Designing a minibinder against a Bacteroidales cytidine deaminase

The surface our binder covers on this Bacteroidales cytidine deaminase is built largely from loops, with short stretches of helix and strand among them. It offers exposed aromatic and aliphatic side chains, interspersed with polar groups and charges.

The target sequence is: MKNIKIEIGIKLCDFTELPKEEQELLTEAIRATDNSYANYSKFYVGAALRLNNGKIMIGANQENAAFPSGLCAERTAIFAAQANYPDQPIRTLAVAAKNSDGLLKQPVTPCGACRQVILEIEDRYKSPIRILLYGTEGVYCIDSVKDLLPLSFIDENMR

The starting binder, a helical protein of 94 residues, is: SNELQRRIQQVQDQIDRAQTMLQMYQHAYAHITRVLERIERRLAQTSSESERERLRERRATKQMLRYQAYNEIIDLKPRIEALQAELARLLAQQ

All the structures and binding effects here come from computation, and none has been measured. Each design makes one mutation in the baseline, the best binder so far. Every mutated position lies in the binder's second helix, which supplies most of the interface.

We begin with M64S. Set against the baseline, this variant is predicted to bind more weakly. The binder's Met64 rests on the target's Phe43 and Val108, and with serine there the complex cannot be modelled reliably. A short, polar side chain presumably leaves that hydrophobic patch uncovered. We keep methionine.

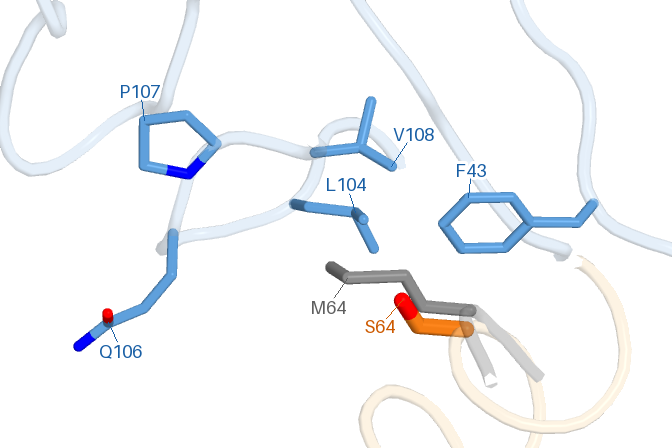
M64S near target Phe43 and Val108, with the old side chain in gray, the new one in orange and target residues in blue. Only one of the repeated predictions is pictured each time, with dashes for its possible hydrogen bonds; the text counts only contacts that most of the models share.

The predicted outcome for Q63H, relative to the baseline, is a large loss. The binder's Gln63 hydrogen-bonds to Asn99 in a target loop, whereas the histidine design finds no convincing position on the target. Histidine can also form hydrogen bonds, but its ring may not put a donor or acceptor where glutamine's amide sits. Glutamine stays.

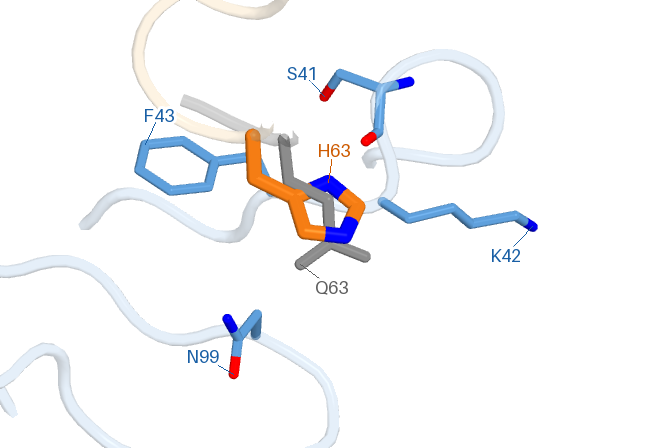
Q63H with target Ser41, Lys42, Phe43 and Asn99.

My read on L65E is a probable gain in predicted affinity. Neither leucine nor glutamate at binder position 65 touches the target consistently, so the contacts do not explain the result. Glutamate is generally comfortable on an exposed helix face, though we cannot say that this is the cause. L65E enters the baseline.

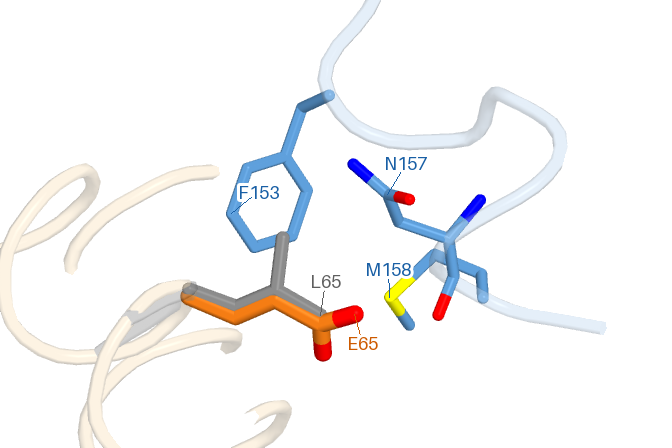
L65E with target Phe153, Asn157 and Met158.

With Q63S, modelled binding comes out far weaker than for the baseline. The glutamine that reached target Asn99 is gone, and the binder's placement becomes uncertain. Serine is polar but probably too short to span the gap, so we discard it.

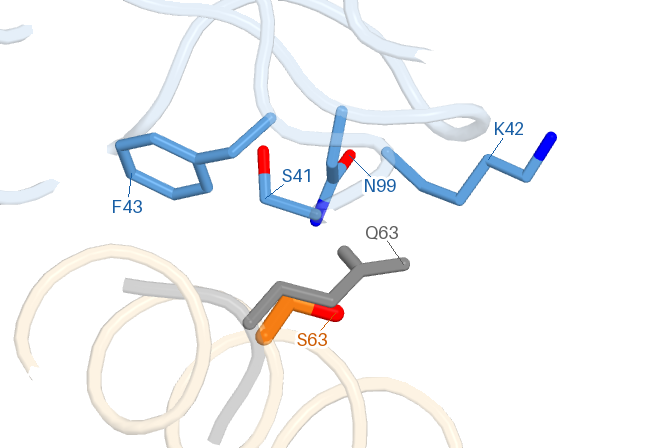
Q63S with target Ser41, Lys42, Phe43 and Asn99.

Now compare I73M with the baseline: the two are predicted to bind about equally. Isoleucine and methionine at binder position 73 both lie against the target's Phe67, although the neighbouring binder Ile74 loses touch with target Pro68 in the variant. Either hydrophobic side chain seems adequate beside this ring. Isoleucine is retained.

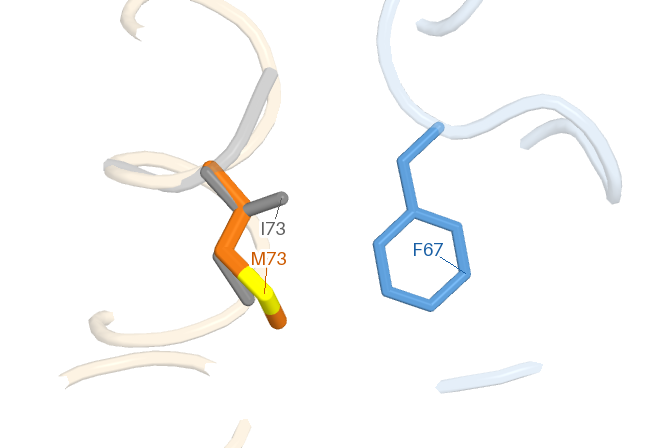
I73M beside target Phe67.

For R66P, the computed result is a large loss against the baseline. The binder's Arg66 leans on target Ser41 and hydrogen-bonds to its backbone, while the proline design has no dependable bound structure. Proline cannot donate that bond, and it also tends to kink a helix. Either effect could be responsible, and we keep arginine.

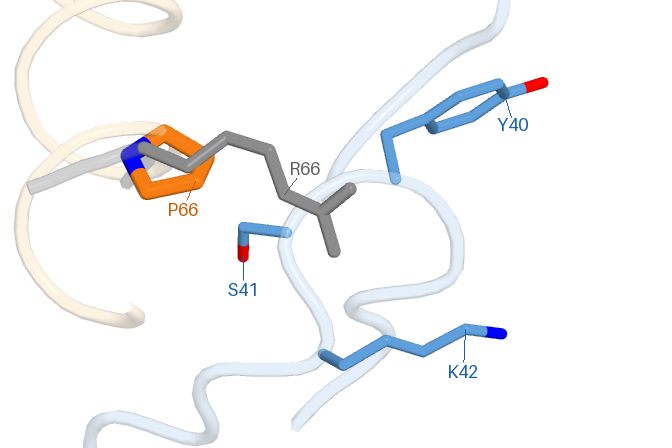
R66P with target Tyr40, Ser41 and Lys42.

Y70L reads as a likely gain in predicted affinity. The binder's Tyr70 contacts target Tyr40, Glu63 and Phe67 and hydrogen-bonds to the backbone of target Asn64. Leucine keeps only the contacts with Glu63 and Phe67, so the list of interactions would not have led us to expect an improvement. Perhaps the smaller side chain, which favors helices, fits more easily here. Y70L is carried forward.

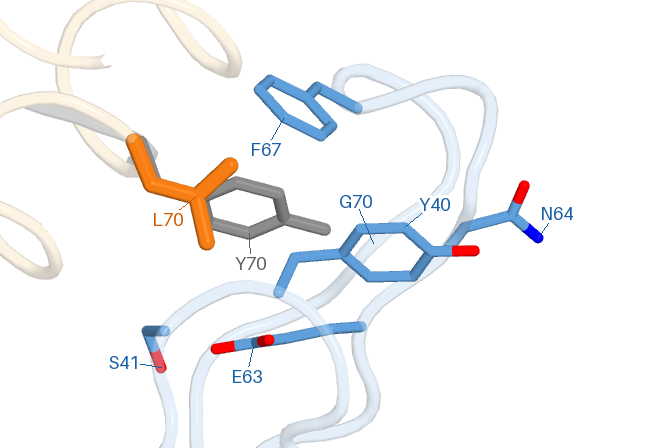
Y70L with target Tyr40, Glu63, Asn64 and Phe67.

With Q63F, predicted binding is weaker than the baseline's. Phenylalanine sits against target Lys42 and Asn99 but cannot supply glutamine's hydrogen bond to Asn99. The salt bridge from binder Arg56 to target Asp101 also disappears. Nonpolar contact apparently does not make up for these polar interactions, and the mutation is dropped.

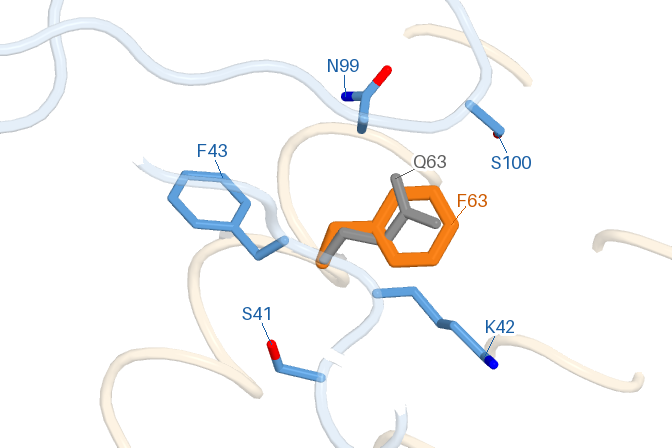
Q63F with target Lys42, Phe43 and Asn99.

Put M64F beside the baseline, and the modelled binding is about the same. In the current baseline, binder Met64 contacts target Phe43, and phenylalanine reaches both Phe43 and Val108. Taken with the serine result, this suggests that the position needs hydrophobic bulk but is not particular about its shape. Methionine remains.

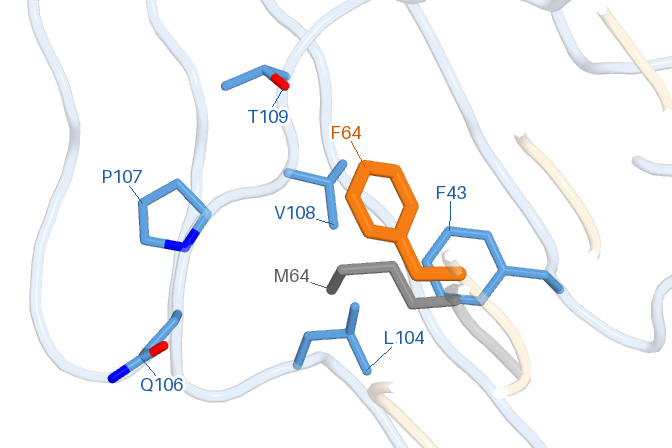
M64F with target Phe43, Leu104 and Val108.

The computed outcome for A60M, measured against the baseline, is a gain. The binder's Ala60 only grazes target Phe43, Asn99 and Leu104, whereas methionine settles firmly against them. Its long, flexible side chain probably fills space that a methyl group leaves open, burying more hydrophobic surface. A60M joins the baseline.

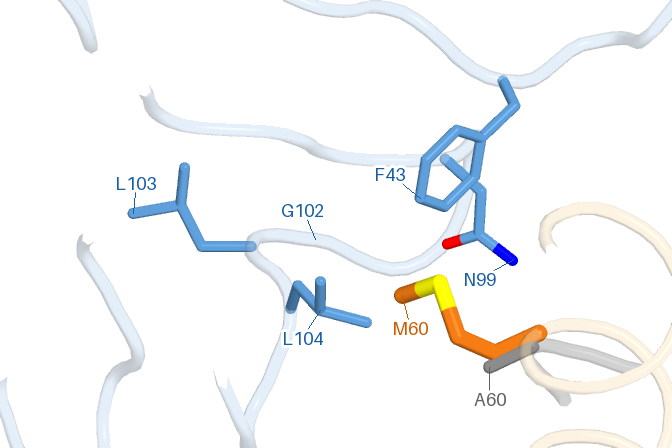
A60M with target Phe43, Asn99 and Leu104.

I read I74T as a probable rise in predicted affinity. The binder's Ile74 touches target Phe67, Pro68 and Gly70. Threonine gives up Gly70, keeps the other contacts and adds a hydrogen bond to the backbone of Phe67. Nearby, binder Leu70 now meets target Tyr40, and binder Pro78 meets target Pro68. Threonine is branched like isoleucine but carries a hydroxyl, which may let it pair with the backbone while the helix seats more closely. We adopt I74T.

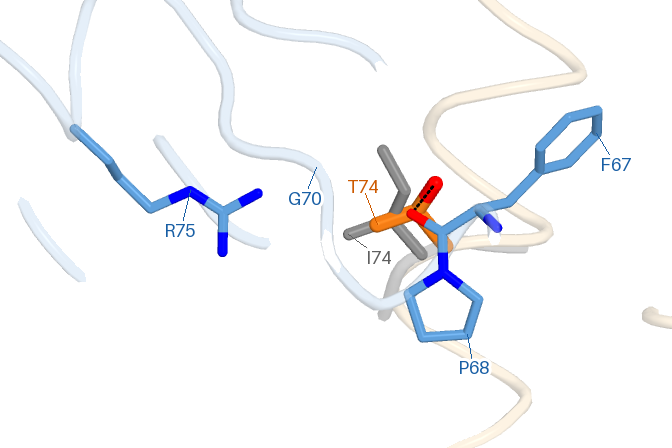
I74T with target Phe67, Pro68 and Gly70.

With Q63Y, computed binding falls far below the baseline's. By now the binder's Gln63 lies against target Lys42 and Phe43 as well as bonding to Asn99, and with tyrosine no trustworthy complex emerges. Adding a hydroxyl to the ring does not recover glutamine's role, perhaps because it sits at the wrong distance and angle. The baseline is unchanged.

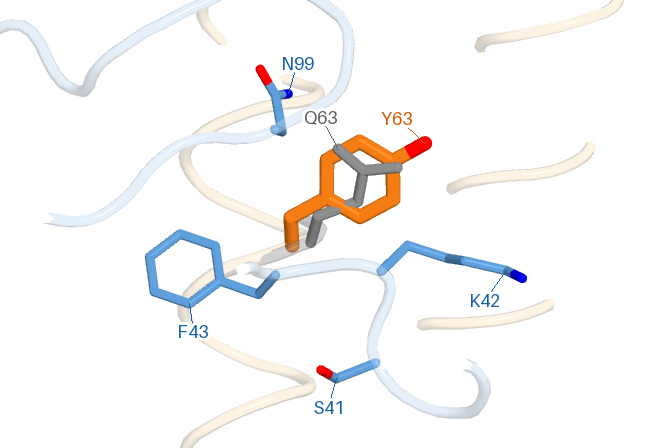
Q63Y with target Lys42, Phe43 and Asn99.

Take R56L against the baseline: they are expected to bind about equally well. The binder's Arg56 lies along target Asp101 and forms a salt bridge with it, while leucine hardly reaches that residue. The bridge seems dispensable, possibly because binder Arg59 also pairs with Asp101. With nothing gained, arginine stays.

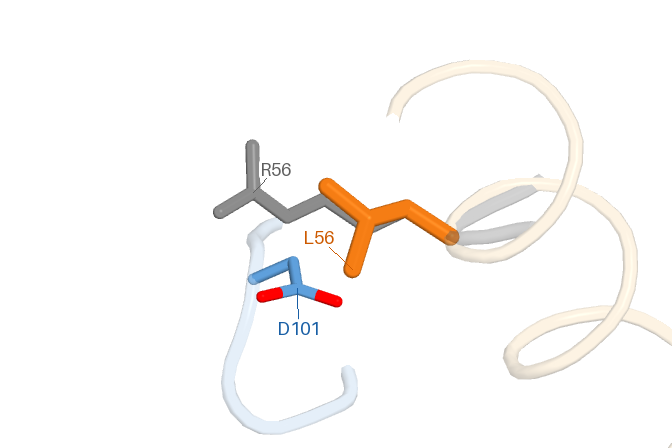
R56L beside target Asp101.

For D75L, the prediction is a loss relative to the baseline. The binder's Asp75 forms a salt bridge with the target's Arg75 and touches target Ala113. Leucine contacts both residues but offers no opposite charge, which likely leaves the arginine less well satisfied. We keep aspartate.

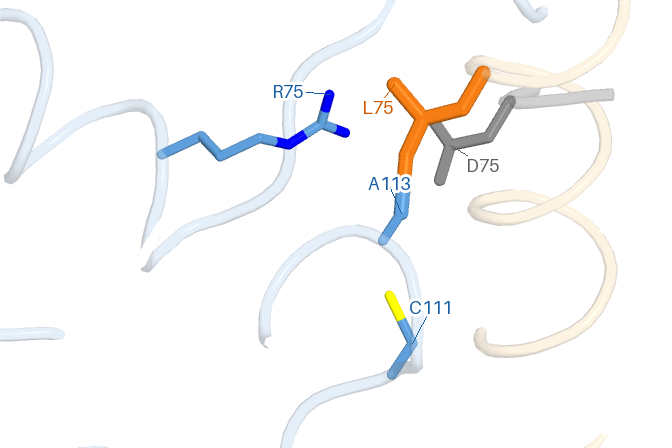
D75L with target Arg75, Cys111 and Ala113.

My read on Q63W is a probable large drop in predicted affinity. Where binder Gln63 fits against target Lys42 and Phe43 and bonds to Asn99, tryptophan leaves the binding arrangement unresolved. Its bulky indole is presumably a poor match for a site that suits a slender amide. We set it aside.

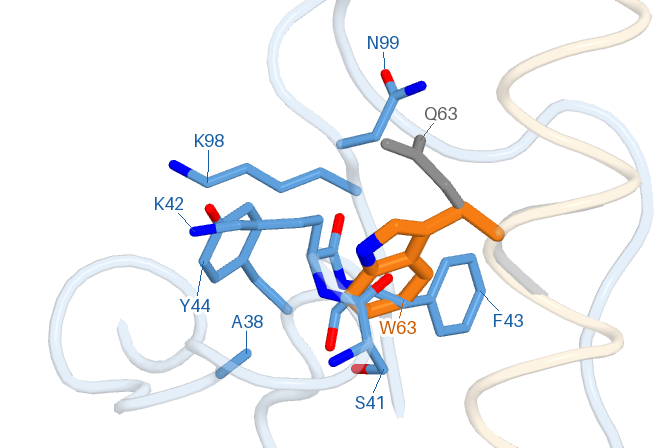
Q63W, laid onto the earlier design's pose, with target Lys42, Phe43 and Asn99.

The best design overall carries A60M, L65E, Y70L and I74T. It is predicted to bind far better than the starting binder, and its interface is modelled with confidence.

Its sequence is: SNELQRRIQQVQDQIDRAQTMLQMYQHAYAHITRVLERIERRLAQTSSESERERLRERRMTKQMERYQALNEITDLKPRIEALQAELARLLAQQ

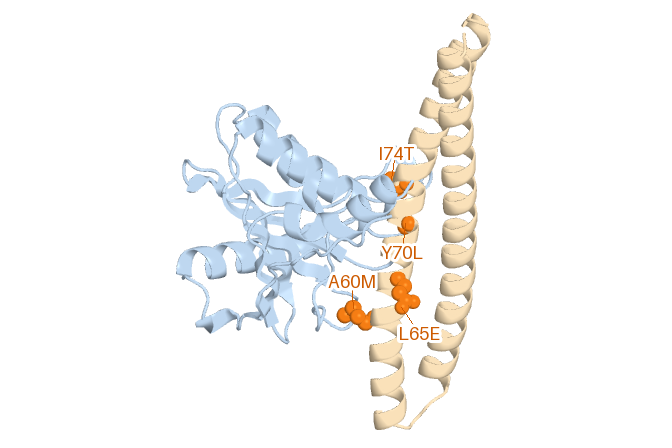
The whole final complex, with the target in pale blue, the binder in pale orange and the side chains that differ from the start as orange spheres.

What does this target want from a binder? The predictions favor glutamine at binder position 63, bonding to target Asn99. Smaller, larger, polar and nonpolar replacements all fare worse, which points to a need for both its shape and its amide. Around target Phe43, Leu104 and Val108, they favor substantial hydrophobic side chains: methionine at binder position 60, and methionine or phenylalanine at 64.

Around target Phe67 and Pro68, the predictions favor leucine at binder position 70, isoleucine or methionine at 73, and threonine at 74, where it can bond to the target's backbone. They also favor Arg66 beside target Ser41, Asp75 opposite the target's Arg75 and, for unclear reasons, Glu65. Binder Arg56 appears more negotiable. The binder's Tyr29, Glu57, Arg59, Tyr67, Asn71, Lys77 and Pro78 also make contact, but their importance is untested. On this evidence, avoid replacing Gln63, putting a small polar residue at 64, introducing proline at 66 or trading the charge at 75 for a hydrophobic side chain.